# Designing a nanobody against a WXG100 family protein

The target is a WXG100 family type VII secretion target from Clostridia.

Target sequence: MPGVSVESAAVESAISLCRQSIQQFNKASDDLNRKFQAAGTSWKDSKYQQLGGIVNECTRALSNPIKQLEECMTSLNALHKAIVEYEQTRVK

Starting nanobody, numbered sequentially rather than by an antibody scheme: DVQLVESGGGLVQPGGSLRLSCAASGRTVSDYDVGWFRQAPGKEREFVVAINWQGRRMDAVSLEGRFTISRDNAKNTVYLQINSLRPEDTAVYYCASTAGKYGVILIGQSSYAYWGQGTLVTVSS

Predicted starting complex, target first:
Amino acid sequence: MPGVSVESAAVESAISLCRQSIQQFNKASDDLNRKFQAAGTSWKDSKYQQLGGIVNECTRALSNPIKQLEECMTSLNALHKAIVEYEQTRVK
Amino acid sequence: DVQLVESGGGLVQPGGSLRLSCAASGRTVSDYDVGWFRQAPGKEREFVVAINWQGRRMDAVSLEGRFTISRDNAKNTVYLQINSLRPEDTAVYYCASTAGKYGVILIGQSSYAYWGQGTLVTVSS
């Protein structure tokens, strides 16, 4: 009994890539925050504060592609469900 | 009309524990990013811990895991559990919320649009 078609597998692969990309953006954001804080244990001047502002802007900017990928995954999940349902009505 | 009201501050002994509350109105705490910040006398306000709308958490590295954020959606309230209190934890603690839901953890106070009035924690030596 086929549980996966070429079309369904392609959509699953696209969903997986979106999820991996979101995870990479989240990790990059978290790593940047943590490394900035670690630097602050010995670095405490106005230049460190300037770096903090830049880090904050960079991490905030990463929310945009994450949001877009999440919306894409929502659409791909809906498409995947429709394909699976169609395949189930056509299987003998 | 978003309002955040902190409570639970007070005088505690070193080594003790305390739980602060942040009661929200005008928004649902699970739909936005919420963080705790603190300001000791003569110092800049600093990041303590945050939870985003998806439930991801990050605490400040310097606090060595002694600070834990949680939320109770039924009460529309966020909590800060503070363990192993030290005199340097003496500060006014602020609850804050972002204008939107970002999916990342934001540690800079400039990204937080709504602020409570703060609750004072004093750790006597």

All structures and outcomes here are computed rather than measured, with the effect of each swap inferred from a prediction of the interface.

## The CDR3 loop

Binder Tyr102, in CDR3, rests against target Arg60 and Ser63. What does Tyr102Trp do?

Predicted affinity decreases sharply, and the starting design is kept. The variant cannot be placed reliably on the target, so there are no new contacts to inspect. The larger indole ring may not fit where the tyrosine sits.

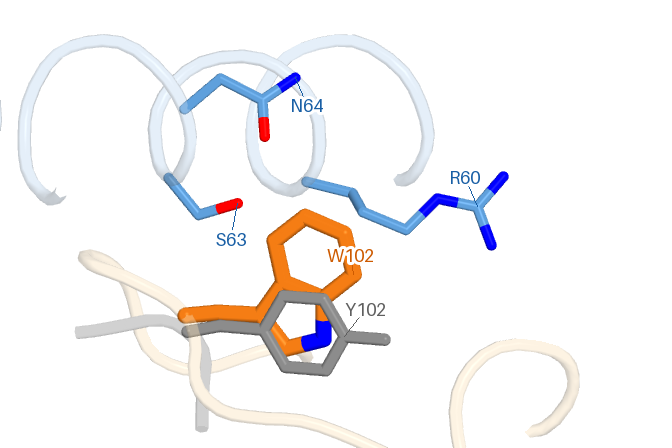
Tyr102Trp laid onto the earlier pose near target Arg60, Ser63 and Asn64, with the old side chain gray, the new one orange and target residues blue. These views use one predicted model apiece and draw its polar contacts as dashes; the text counts only contacts that most of the models share.

Further along CDR3, Gly108 hydrogen-bonds to target Asn56 through its backbone. How does Gly108Phe fare?

It is a better predicted binder and becomes the best design so far. The new ring lies against target Phe36, Gly52, Val55 and Asn56, while binder Leu106 loses contact with target Thr59. The gain probably comes from covering a largely nonpolar patch, where the target's glycine leaves room for a ring.

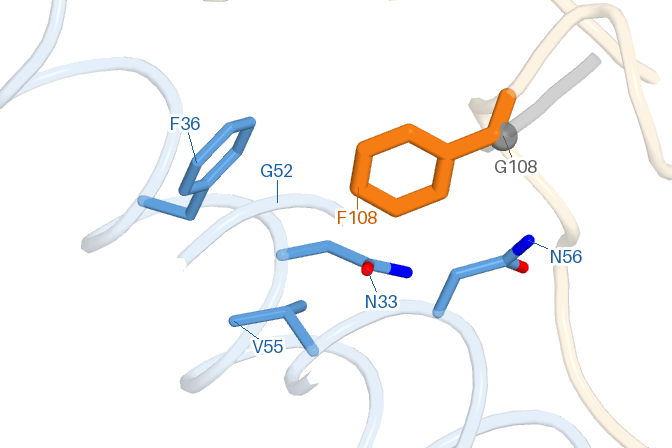
Gly108Phe with target Asn33, Phe36, Gly52, Val55 and Asn56.

## CDR2 and CDR3 across the target's helices

In CDR2, Met58 touches target Asp30, Asn33 and Arg34. In CDR3, Gly100 has no consistent partner, Leu106 leans on target Arg60, and Ser111 hydrogen-bonds to target Asn56 and Arg60. What follows from Met58Tyr/Gly100Thr/Leu106Lys/Ser111Glu?

Predicted affinity increases, and all four swaps are carried forward. Tyr58 keeps the methionine's contacts and adds hydrogen bonds to target Gln37 and the backbone of target Arg34. Lys106 hydrogen-bonds to target Asn56 and Thr59, while Thr100 still finds no lasting contact. Glu111 retains the bond to Asn56 and forms a salt bridge with Arg60. Better pairing with this polar surface is a plausible reason, though this step cannot credit any one swap.

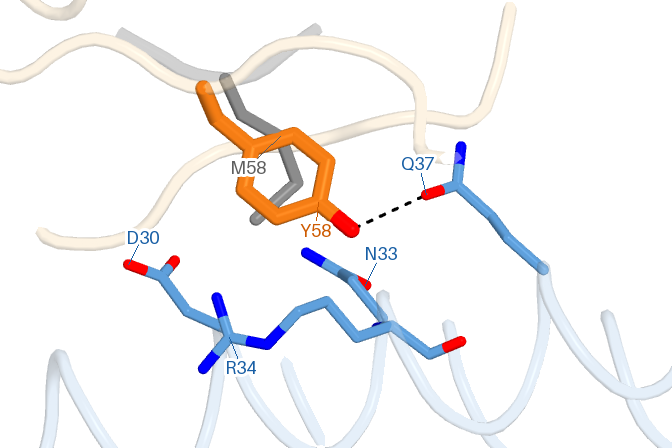
Met58Tyr with target Asp30, Asn33, Arg34 and Gln37.

Binder Tyr58 now hydrogen-bonds to the target's Gln37 and Arg34 backbone. What happens when Tyr58Phe removes its hydroxyl?

The swap is predicted to be neutral, and tyrosine stays. Phenylalanine loses the hydrogen bonds but still covers target Asp30, Asn33, Arg34 and Gln37. This suggests that the bonds add little, perhaps because water satisfies the same groups about as well.

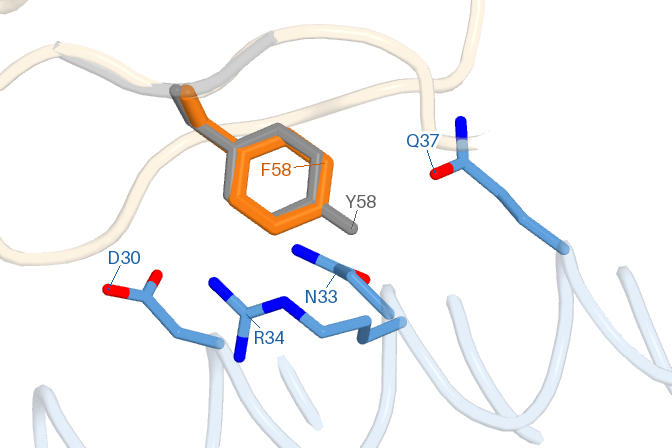
Tyr58Phe with target Asp30, Asn33, Arg34 and Gln37.

Asp59 in CDR2 grazes target Gln37, and Gly103 in CDR3 skims target Asn26, Ser63 and Ile66. Binder Val104 sits against target Ser29 and Thr59, while binder Glu111 engages target Asn56 and Arg60. How does Asp59Gln/Gly103His/Val104His/Glu111Asn compare with the best design so far?

It comes out far behind in the prediction and is dropped. No dependable binding arrangement emerges. Adjacent histidines may crowd a stretch of loop that runs close to the target, and asparagine lacks the charge for the salt bridge, but these effects cannot be separated.

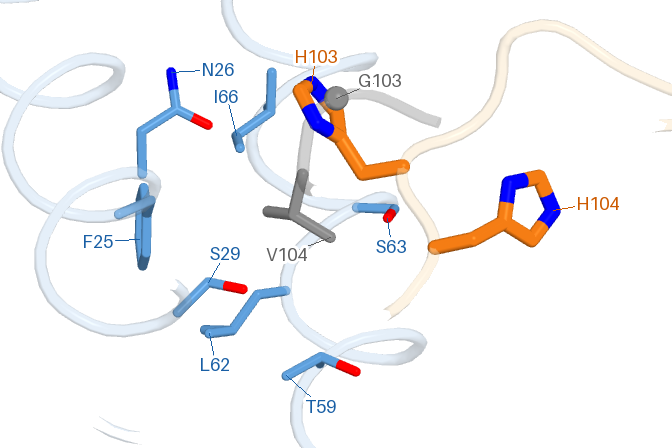
Gly103His/Val104His laid onto the earlier pose near target Asn26, Ser29, Thr59, Ser63 and Ile66.

Asp59Ser/Gly103Val/Val104Leu/Ile107Val revisits three of those positions and also shortens Ile107, a CDR3 residue lying against target Asn33 and Gln37. What is the result?

This is a much poorer predicted binder, and it is not kept. The nanobody shifts on the target. Leu104 reaches target Phe25 and Leu32, Val103 brushes target Asn56, and Val107 keeps only target Gln37. New hydrogen bonds appear, including one from the binder's Ser59 backbone to Gln37, but binder Tyr58 loses its own. Extra bulk at positions 103 and 104 may displace the loop, so that the new contacts come at the cost of the overall fit.

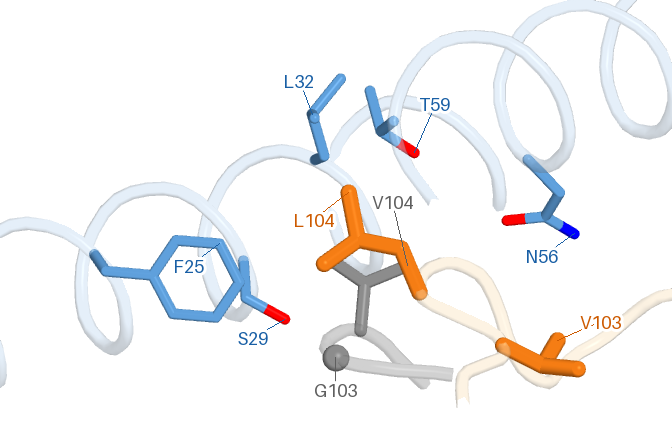
Gly103Val/Val104Leu, with the old binder laid onto the new pose, near target Phe25, Ser29, Leu32, Asn56 and Thr59.

Trp53 in CDR2 lies against target Glu70. What is the effect of Trp53Arg?

The swap is predicted to be beneficial, giving a new best design so far. Arg53 forms a salt bridge with Glu70, and a positive charge probably suits that carboxylate better than an aromatic ring does. Elsewhere, binder Asn52 gains a hydrogen bond to target Asn26, and binder Tyr102 settles against target Lys67 and Glu70. Binder Ile105 and Lys106 lose hydrogen bonds to target Asn33 and Asn56, respectively.

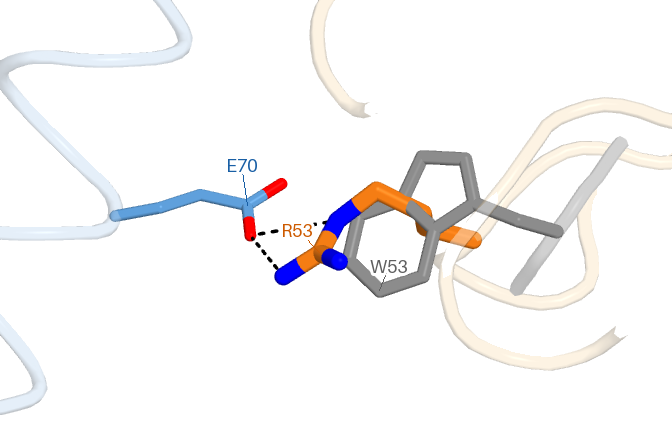
Trp53Arg with target Glu70.

## Around target Asn56 and Gln37

Ser110 in CDR3 makes only glancing contact with target Asn56. What does Ser110Trp bring?

Predicted affinity decreases greatly, so serine remains. With no trustworthy placement of the variant, the cause is uncertain. A lightly engaged position may still have too little room for tryptophan, or the large ring may alter the loop's shape.

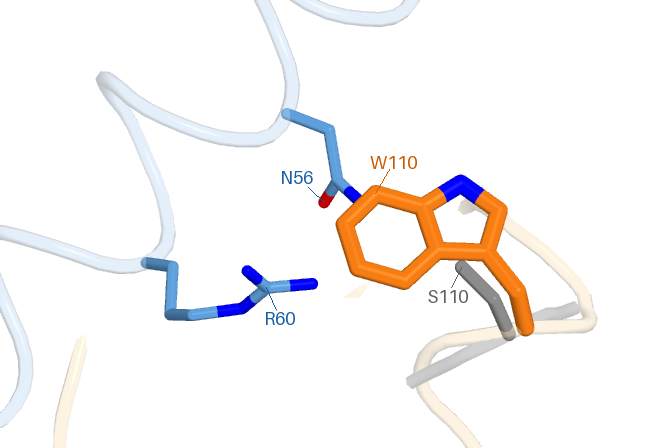
Ser110Trp laid onto the earlier pose near target Asn56 and Arg60.

The ring of binder Tyr58 spans target Asp30, Asn33, Arg34 and Gln37. How does Tyr58Gln fare?

It comes out about level in the prediction and is not adopted. Glutamine hydrogen-bonds to the target's Asn33 and Asp30 backbone, while binder Val104 gains contact with target Phe25. These interactions may make up for the ring, or the ring may contribute little.

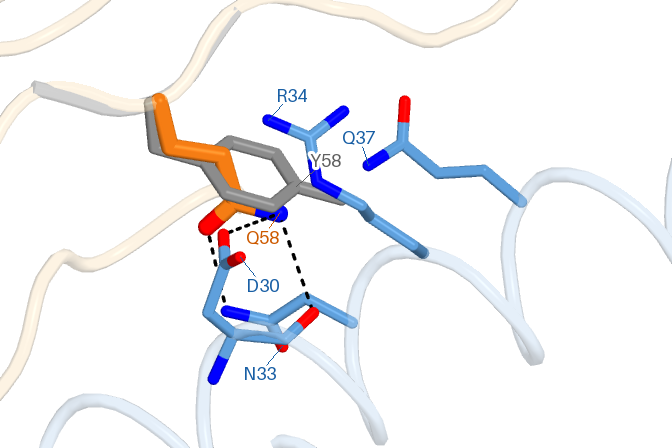
Tyr58Gln with target Asp30, Asn33, Arg34 and Gln37.

Binder Phe108 contacts target Phe36, Gly52, Val55 and Asn56. What happens with Phe108Arg?

The swap is predicted to be strongly deleterious and is discarded. The prediction settles on no reliable complex. Burying a charged group on this mostly nonpolar patch is probably costly, which agrees with the earlier gain from phenylalanine.

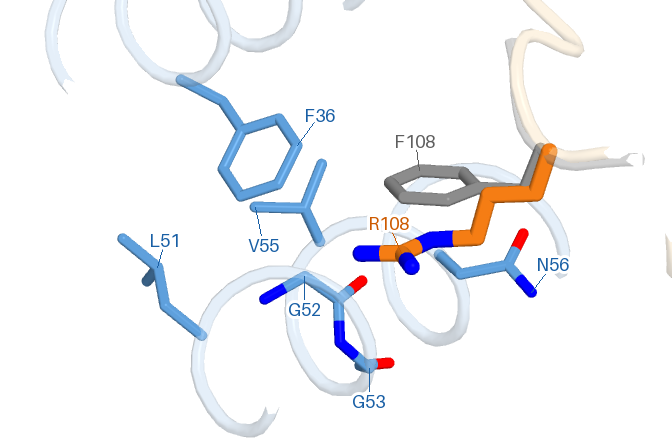
Phe108Arg laid onto the earlier pose near target Phe36, Gly52, Val55 and Asn56.

Tyr58Leu puts a branched aliphatic side chain where the binder's ring meets target Asp30, Asn33, Arg34 and Gln37. What follows?

Predicted affinity is essentially unchanged, and Tyr58 is retained. Leucine misses Gln37 but touches the others, and the backbone of binder Ile105 regains its hydrogen bond to Asn33. With phenylalanine, glutamine and leucine all tolerated, position 58 appears to need neither a ring nor a hydrogen-bonding group.

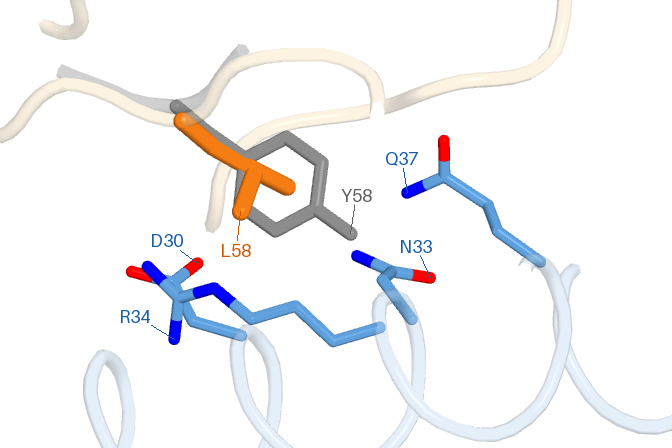
Tyr58Leu with target Asp30, Asn33, Arg34 and Gln37.

## The surface from target Asn26 to Glu70

In CDR2, Arg57 brushes target Asp30, which its neighbor Tyr58 also covers. In CDR3, Tyr102 meets target Lys67 and Glu70 and bonds through its backbone to target Ser63, while Glu111 pairs with target Arg60. What does Arg57Gly/Tyr58Met/Tyr102Lys/Glu111Arg do?

The variant is a far poorer predicted binder and is set aside. Its position on the target is unresolved. Arg111 would put a positive charge beside target Arg60, so repulsion is a reasonable suspect, although losing the ring at 102 or loosening CDR2 with glycine could also matter.

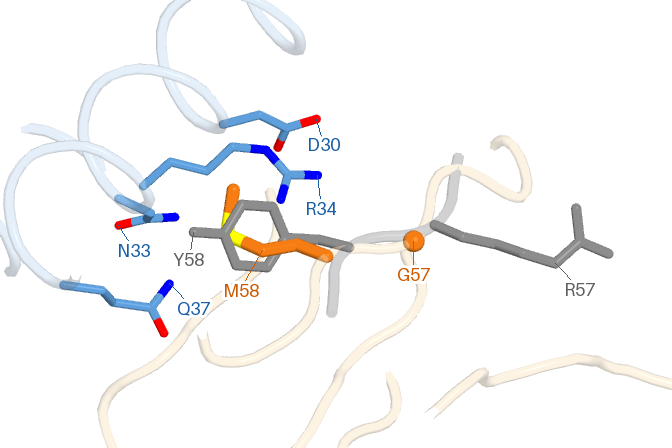
Arg57Gly/Tyr58Met with target Asp30, Asn33, Arg34 and Gln37.

Binder Arg53 and Tyr102 both contact target Glu70. Binder Val104 lies among target Asn26, Ser29, Thr59 and Leu62, and binder Phe108 covers the patch around target Phe36. How does Arg53Tyr/Tyr102Asn/Val104His/Phe108Met compare?

It falls far behind in the prediction, leaving the best design so far in place. No credible docking is found. The step removes a salt bridge and the rings at 102 and 108, any of which could matter. Val104His also appears in an earlier unfavorable combination, but is not tested alone.

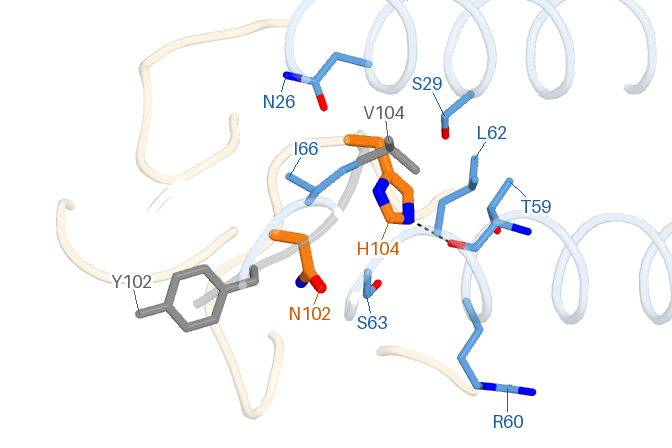
Tyr102Asn/Val104His with target Asn26, Ser29, Thr59, Arg60, Leu62, Ser63 and Ile66.

Binder Arg53 and Glu111 form salt bridges with target Glu70 and Arg60, while binder Tyr58 and Phe108 lie beside target Gln37 and Phe36, respectively. What comes of Arg53Pro/Tyr58Leu/Phe108Ala/Glu111Ser?

Predicted affinity decreases steeply, and none of the swaps is kept. The modelled complex is too uncertain to show new contacts. Since Tyr58Leu is neutral alone, the likelier causes are the lost charge pairs, the uncovered nonpolar patch or proline's constraint on CDR2.

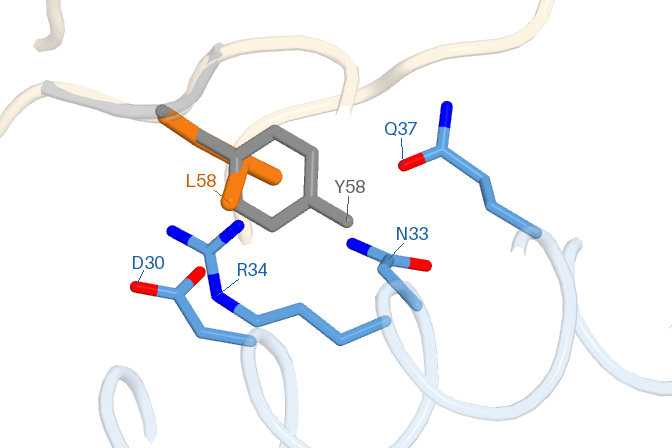
Tyr58Leu laid onto the earlier pose near target Asp30, Asn33, Arg34 and Gln37.

Binder Ser110 only just reaches target Asn56. What happens when Ser110Gly removes its side chain?

This step is predicted to be neutral, so serine stays. Glycine makes no persistent contact with the target. Together with the tryptophan result, this suggests that the side chain at 110 is dispensable but that great bulk is hard to accommodate.

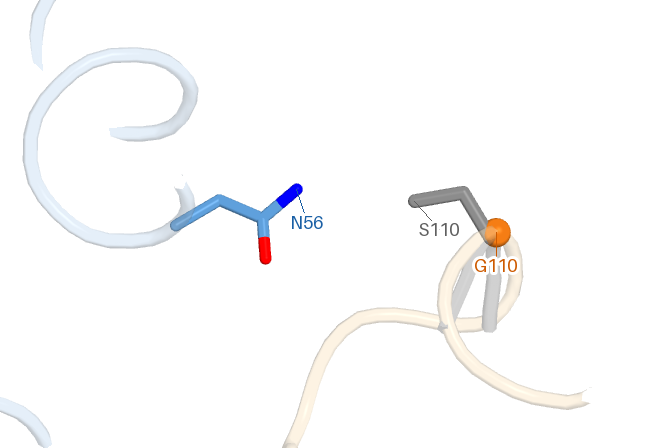
Ser110Gly with target Asn56.

Binder Tyr58 covers target Arg34 and its neighbors, and binder Gly103 skims target Asn26, Leu62, Ser63 and Ile66. Binder Phe108 and Glu111 share target Asn56 and reach target Phe36 and Arg60, respectively. How does Tyr58Lys/Gly103Asn/Phe108Asn/Glu111Ser fare?

The combination is predicted to be highly deleterious and is not carried forward. It yields no well-defined binding mode. A small polar residue over the nonpolar patch and the loss of the Arg60 salt bridge are plausible causes, though Lys58 near target Arg34 or crowding at 103 may contribute.

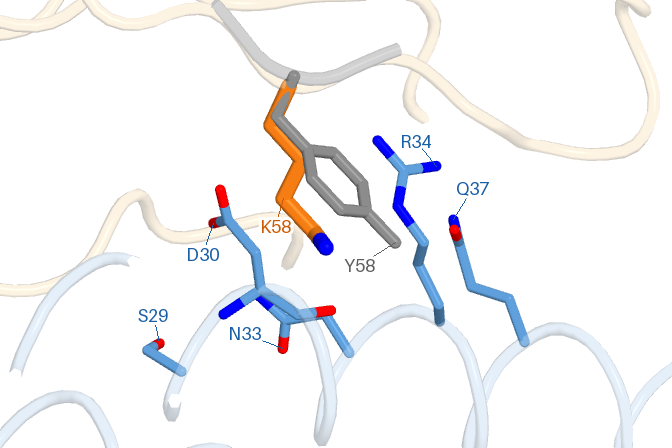
Tyr58Lys laid onto the earlier pose near target Ser29, Asp30, Asn33, Arg34 and Gln37.

## The whole interface

The best design overall carries Trp53Arg/Met58Tyr/Gly100Thr/Leu106Lys/Gly108Phe/Ser111Glu. It is a far better predicted binder than the start, and its interface is modelled with moderate confidence.

Final sequence: DVQLVESGGGLVQPGGSLRLSCAASGRTVSDYDVGWFRQAPGKEREFVVAINRQGRRYDAVSLEGRFTISRDNAKNTVYLQINSLRPEDTAVYYCASTATKYGVIKIFQSEYAYWGQGTLVTVSS

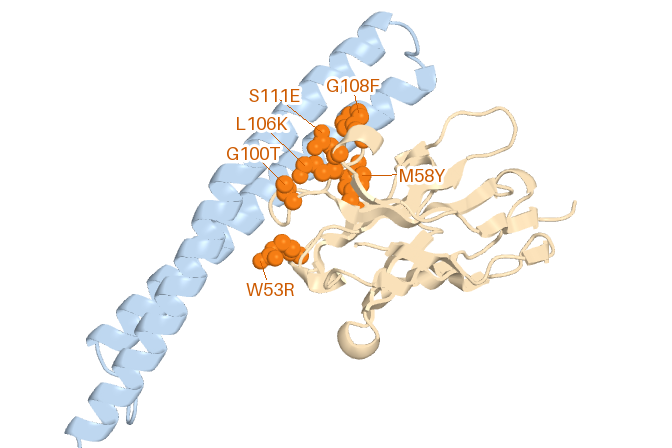
The final complex, with the target pale blue, the binder pale orange and side chains that differ from the start as orange spheres.

The predictions favor a binder that covers the target's nonpolar patch and complements the charges along its helices. The clearest evidence, from single swaps, supports a large hydrophobic ring at 108, against target Phe36, Gly52 and Val55, and a positive side chain at 53, facing target Glu70. An acidic residue at 111 appears to suit target Arg60, although it is only tested in combinations.

Other contacts support these in the model. Binder Arg56 and Asp59 form salt bridges with target Asp30 and Arg34, and binder Asn52 and Gln54 hydrogen-bond to target Asn26 and Glu70. The binder's Tyr102, Val104, Ile107 and framework Val61 supply packing, while position 58 accepts tyrosine, phenylalanine, glutamine or leucine about equally.

The predictions disfavor arginine at 108 and tryptophan at 102 or 110. Less certainly, since the evidence comes from combined swaps, they also argue against enlarging binder Gly103 and Val104 or giving up the negative charge at 111.